# Editing a minibinder against an Embleya cyclic nucleotide-binding domain protein

The target was a cyclic nucleotide-binding domain-containing protein from Embleya.

Target sequence: MFHVSGRIGLIPKQHLDRLLAFGRPVTFEPGTRLFEEDRPARSFWLVEGGSVCLDVHVPGGHPATVETLGPGELVGWSWLFPPYRWHLGGRAVGPVRAVEFDAGAVRAECERDPDFGRAINLVCAQVIADRLQASRLRLLDLYGPHHAANDDLAER

Starting binder sequence: SSFTEEEVEEIKELLRREGRKAGLYSEEVEKEFQEILRRYKENGGVLSVADLEFLERYQLRIIAVKNS

Folding the sequences together gives this model.
């Protein structure tokens, strides 16, 4: 049984065990491209060891890294909603151990068992919401001087 | 995953402003922001997974442009 930490461990154990039963162990060599932006999202992964960088294309350049995922984190959410295409790319930084899932099979189970489907969707929403808030703070740090509310700093 | 309407508006205004600076603003993006707010209100103050993903993705693209 895989050791699971991080946000995905918040899924009730019954549903987590069912999800993991759809998985198979895989490994990736450093530098391996797991998925590409704009391609169909046919698989997704749970990282068990190592790190996966998420990236996006920027005009005139190589893909820029925007996030790094480590053990206990699911790689990708675009498989869960139409049109089921990746909105980011992902690449192994160093050696990666992961569990690989067939996205279609997991979606079908979400439809067959509404309680399972609700649990998967809820944890996905929570993960993305947390990442949105973290990215918001990163964005404010890029543009904000020391925030101008000196009084707020003194008490907060 | 629970955001107040004020938080949704703050995120929208931040992304609108920073997206313009990054050269990522368009009429299509503006339409998406307005539709996200409309759906949020219609869904009882809940952002869908798809709408959360759009906001996160757009924000990450702004950061990526700034870092490139």

All structures were predicted, and every effect on binding was judged from those models rather than measured.

## Step 1. E7L and I62Y

With E7L and I62Y, the modelled interface deteriorated sharply relative to the parent, the best design so far. Binder E7, in helix 1, had only grazed target Q133 and R136, while I62, in helix 3, rested against target L139. The variant could not be placed reliably. Tyrosine may have been too bulky, but the edits were not separated.

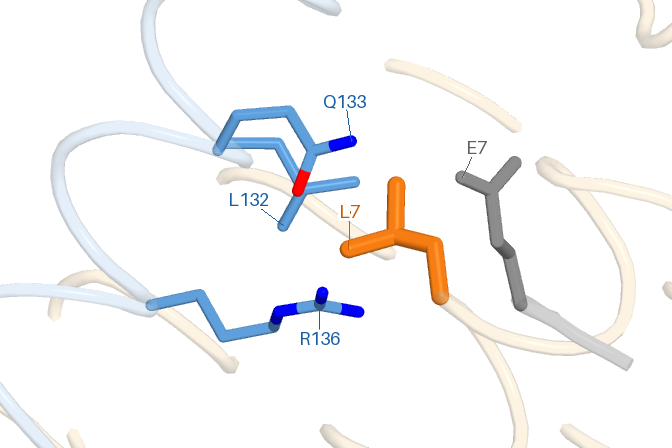
E7L overlaid on the parent's pose near target L132, Q133 and R136, with the old side chain gray, the new one orange and target residues blue. Dashes in these pictures mark polar contacts in a single prediction; only those that persist from model to model count as bonds in the text.

## Step 2. L52I and R57A

L52I and R57A were predicted to diminish binding greatly. In helix 3, binder L52 had nestled against target A125, I128 and A129, and R57 had hydrogen-bonded to target H87. No dependable pose emerged. Alanine cannot make that side-chain bond, and isoleucine branches closer to the backbone, so either edit could have been responsible.

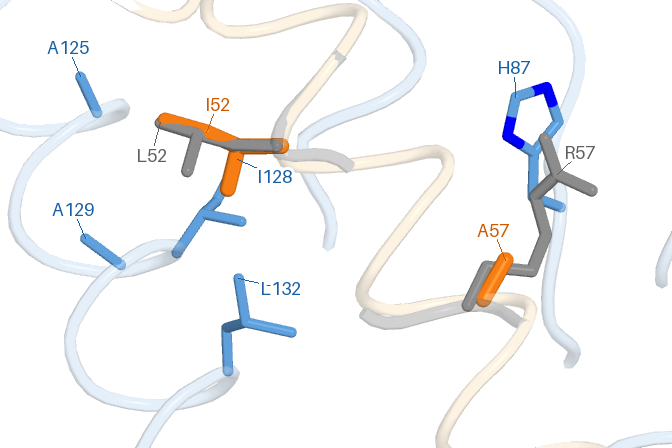
L52I and R57A overlaid on the parent's pose, with target H87, A125, I128, A129 and L132.

## Step 3. E10F

E10F made the modelled interface deteriorate severely. Binder E10, in helix 1, had lightly touched target R136, and the variant's position was uncertain. An acid probably suited this positively charged neighbor better than a hydrophobic ring did.

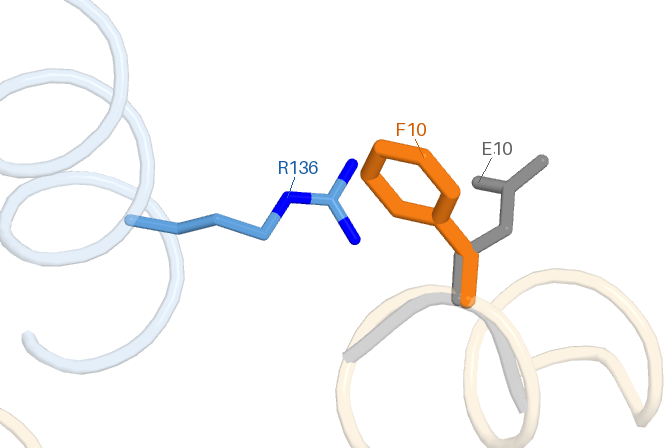
E10F overlaid on the parent's pose beside target R136.

## Step 4. L14I and A64G

A large loss of binding was predicted for L14I with A64G. Binder L14 had anchored helix 1 against target R136, L139 and L140, whereas A64, in helix 3, merely brushed the target's strands. No reliable complex was obtained. Altered branching or glycine's tendency to loosen helices might explain the loss.

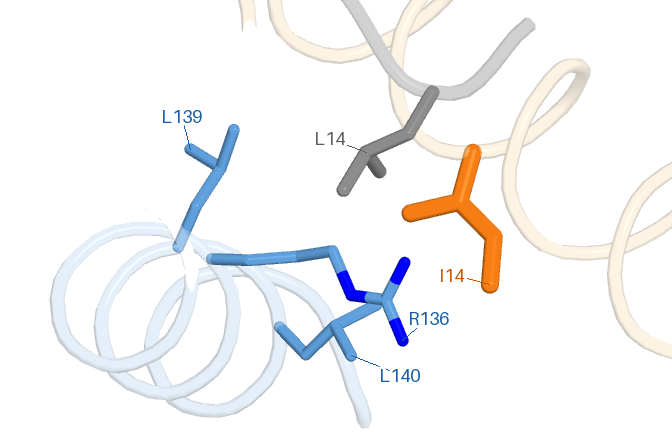
L14I overlaid on the parent's pose, with target R136, L139 and L140.

## Step 5. E7R and E53A

The modelled interface deteriorated with E7R and E53A. Binder E53, in helix 3, had leaned on target F81 and H87 and hydrogen-bonded to the latter. Alanine kept only a nonpolar contact with H87, and R7 found no lasting partner. The binder shifted, losing contacts with target A129, R136 and L140 while gaining others with W77 and R138. The missing hydrogen bond was a plausible cause, though E7R may have contributed.

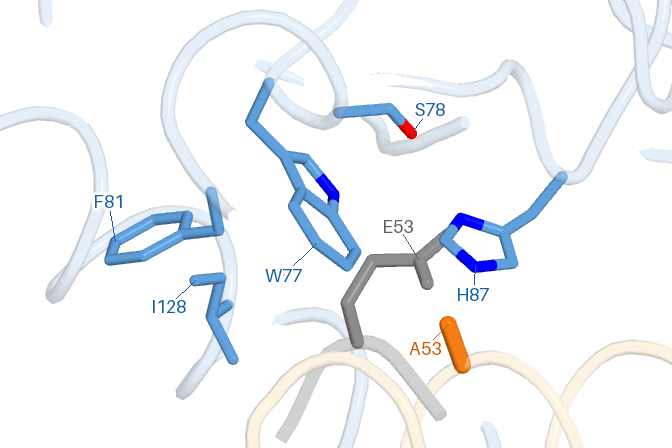
E53A among target W77, S78, F81, H87 and I128.

## Step 6. E53D

E53D was predicted to boost binding. Aspartate preserved the hydrogen bond to target H87 and the contact with F81, and it both touched and hydrogen-bonded to target W77. Binder V49 also reached target N121. Shortening the side chain by one carbon apparently positioned the carboxylate to accept bonds from both rings. This variant became the parent.

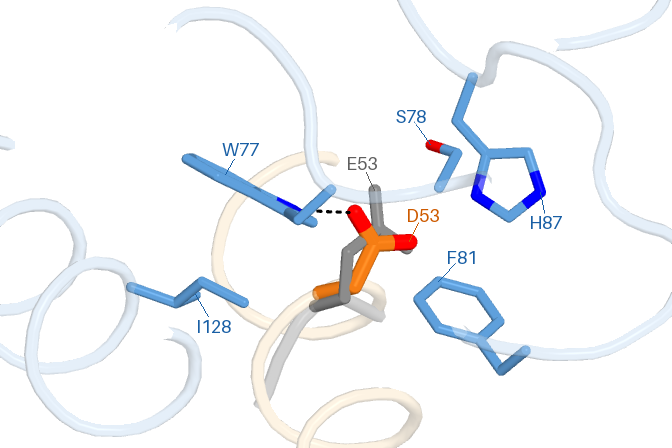
E53D with target W77, S78, F81, H87 and I128.

## Step 7. L37F

With L37F, the modelled interface deteriorated drastically. Binder L37, in helix 2, had no persistent contact with the target, yet the variant lacked a trustworthy pose. The contacts did not explain this, although the larger ring may have disturbed the binder's own packing.

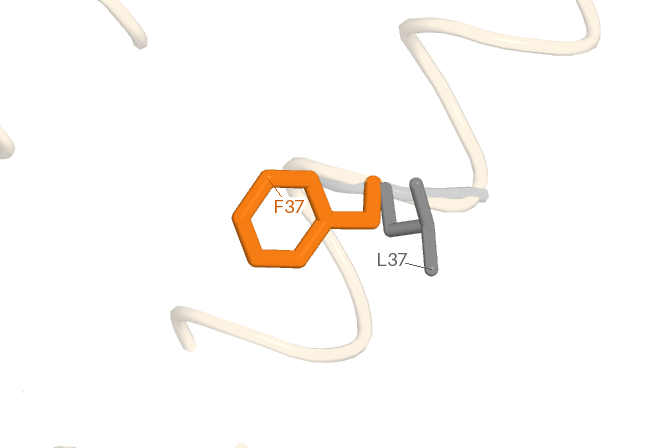
L37F overlaid on the parent's pose, with no target residue close enough to draw.

## Step 8. K12I and L37F

When K12I accompanied L37F, the modelled interface improved. Neither binder position, in helices 1 and 2 respectively, held a contact with the target before or after, and binder R61 lost its contact with target V56. Since L37F alone had fared badly, its effect evidently depended on position 12, perhaps through packing within the binder. K12I was never tried alone. Both edits were carried forward.

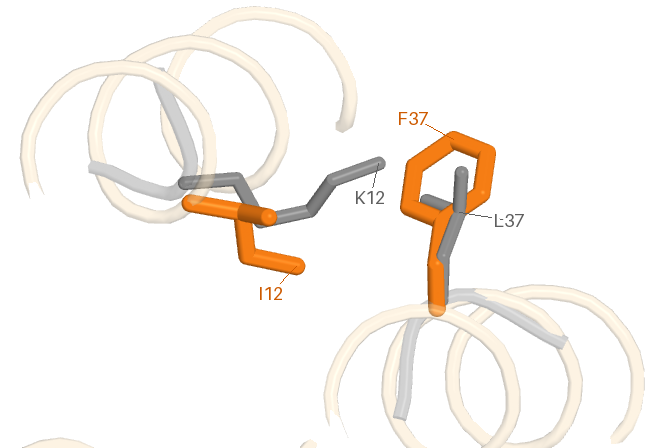
K12I and L37F, with no target residue close enough to draw.

## Step 9. L24F and R61Y

L24F and R61Y were predicted to diminish binding substantially. The binder's loop residue L24 had touched target P59, which phenylalanine did not. In helix 3, R61 had formed a salt bridge with target E37 and a hydrogen bond to the target's H57 backbone; tyrosine simply lay against target V56 and H57. The pose moved, breaking the hydrogen bonds from binder D53 to target W77 and from binder R57 to target H87. Either edit could have driven the movement.

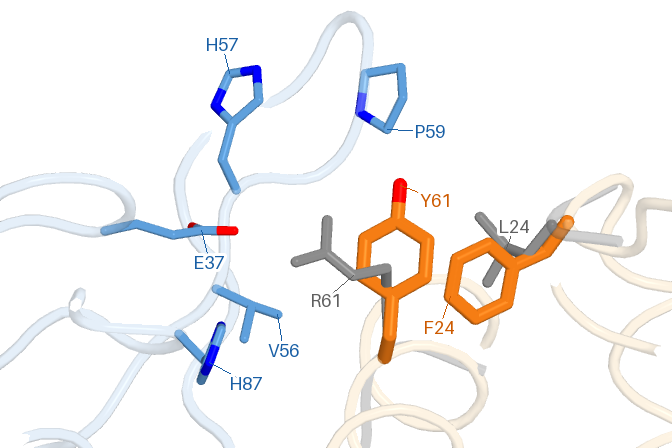
R61Y and L24F with target E37, V56, H57, P59 and H87.

## Step 10. L60F

The modelled interface deteriorated markedly with L60F. In the binder's helix 3, phenylalanine retained leucine's contact with target V66 and added one with L88. Binder E56 gained a salt bridge to target R131 and left the like-charged target E67, but lost touch with target L132, as binder L24 did with target P59. These mixed changes did not account for so large a loss; the ring may have been too big for the site.

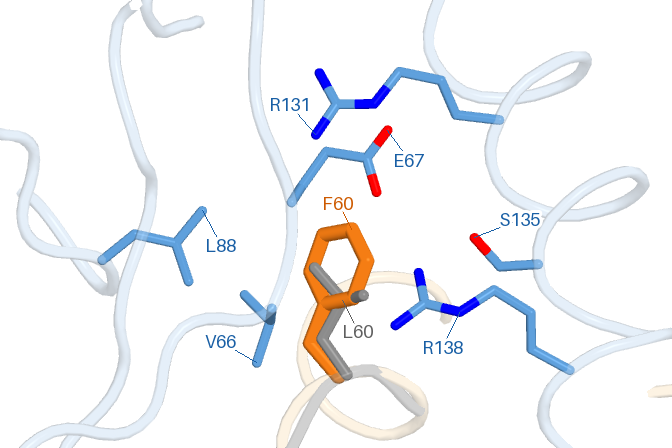
L60F among target V66, E67, L88, R131, S135 and R138.

## Step 11. R57W

R57W was predicted to boost binding. Like arginine, tryptophan lay against target H87, and its hydrogen bond went to that residue's backbone. The rigid indole probably suited this loop by combining a broad face with a hydrogen-bond donor. Binder K66 gained contact with target Y143, while binder R61 traded its bonds to target E37 and H57 for contact with V56. R57W joined the parent.

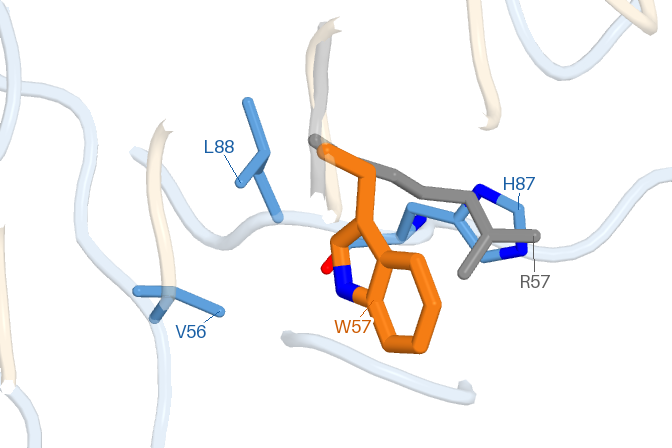
R57W with target V56, H87 and L88.

## Step 12. S2N and E6K

S2N and E6K left the modelled interface essentially unchanged. Neither binder position, in the N-terminal loop and helix 1 respectively, engaged the target consistently before or after, which probably explained the tolerance. The parent was retained.

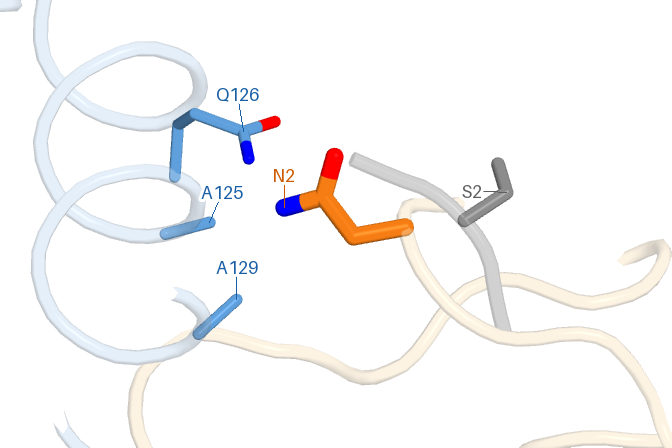
S2N near target A125, Q126 and A129.

## Step 13. L55I and Q59F

Binding was predicted to diminish with L55I and Q59F, both in helix 3. Binder residue 55 still touched target L132. Q59 had hydrogen-bonded to the backbone of that same leucine; phenylalanine spread across target L132, S135, R136 and L139 but could not make the bond. Binder D53 also lost its hold on target W77. Broader packing seemingly failed to repay the polar losses, though neither edit was isolated.

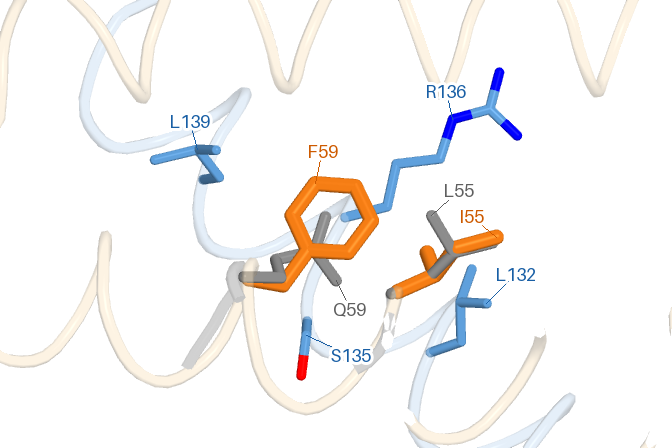
Q59F and L55I with target L132, S135, R136 and L139.

## Step 14. E18W and R61V

E18W with R61V caused the modelled interface to deteriorate. In the binder's helix 1, tryptophan kept E18's contacts with target L139 and Y143 but not its hydrogen bond to Y143. Valine, like R61, touched target V56. Binder L14 lost target L139, although binder E56 and K66 gained contacts. The missing bond or crowding by the indole may have mattered, but R61V could not be excluded.

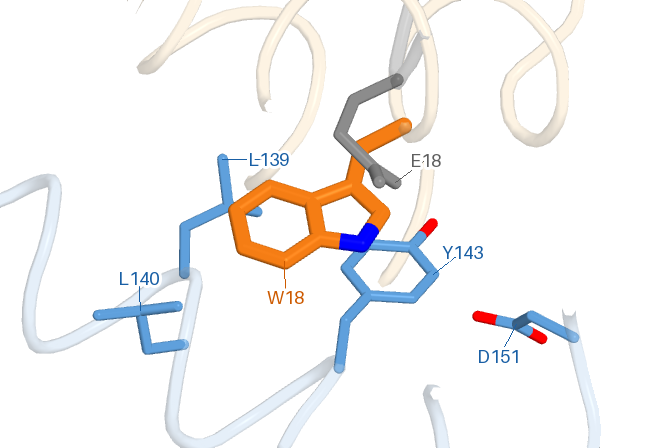
E18W with target L139, L140, Y143 and D151.

## Step 15. E6K

E6K alone had no clear effect on predicted binding. Neither side chain at this binder position held on to the target, consistent with the charge reversal being tolerated. The edit was not kept.

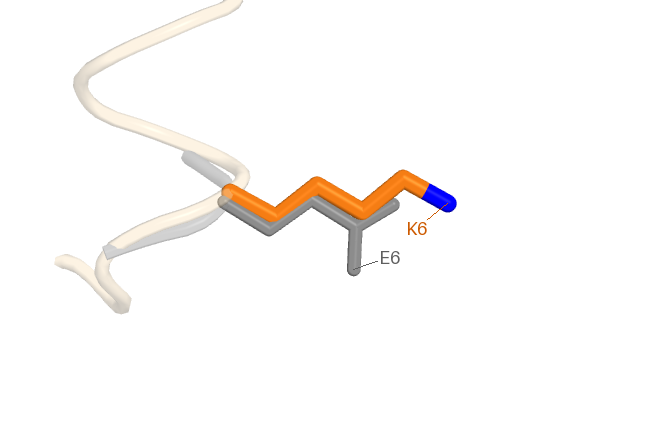
E6K, with no target residue close enough to draw.

## Step 16. S2N

With S2N alone, the modelled interface stayed about the same. Unlike serine, the binder's asparagine skimmed target Q126 and A129. Binder E56 gained a hydrogen bond to the target's L132 backbone, while binder F3 lost target Q133. These changes apparently balanced, and the parent stood.

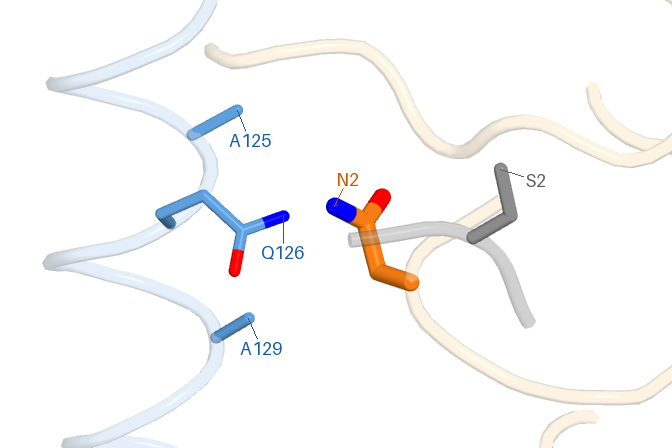
S2N beside target A125, Q126 and A129.

## The resulting design

The best design came from step 11 and carried K12I, L37F, E53D and R57W. Its interface was modelled with confidence and was greatly improved over the start.

Final binder sequence: SSFTEEEVEEIIELLRREGRKAGLYSEEVEKEFQEIFRRYKENGGVLSVADLDFLEWYQLRIIAVKNS

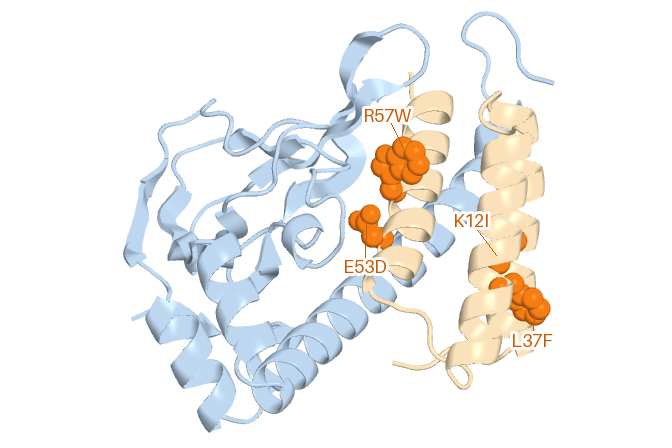
The final complex, with the target pale blue, the binder pale orange and side chains that differ from the start as orange spheres.

## What the predictions favored

Binder helix 3 carried most of the interface. The clearest preferences lay opposite target W77, F81 and H87: a short acid at binder position 53 and an aromatic hydrogen-bond donor at 57. Along the target's helical surface from A125 to Y143, the best model used hydrophobic binder residues F3, I11, L14, V49, L52, L55, I62 and I63, with L60 against target V66 and L88.

The predictions also favored keeping the polar partners around this surface: binder E10 for target R136, Q59 for the target's L132 backbone, and E18 and K66 for target Y143. Binder positions 2 and 6 tolerated the polar replacements tried.

They argued against phenylalanine at binder positions 10 and 60, and at 37 without K12I. Aromatics at 18, 24, 59, 61 and 62, and leucine-to-isoleucine swaps at 14, 52 and 55, were also suspect, although these appeared only in paired edits.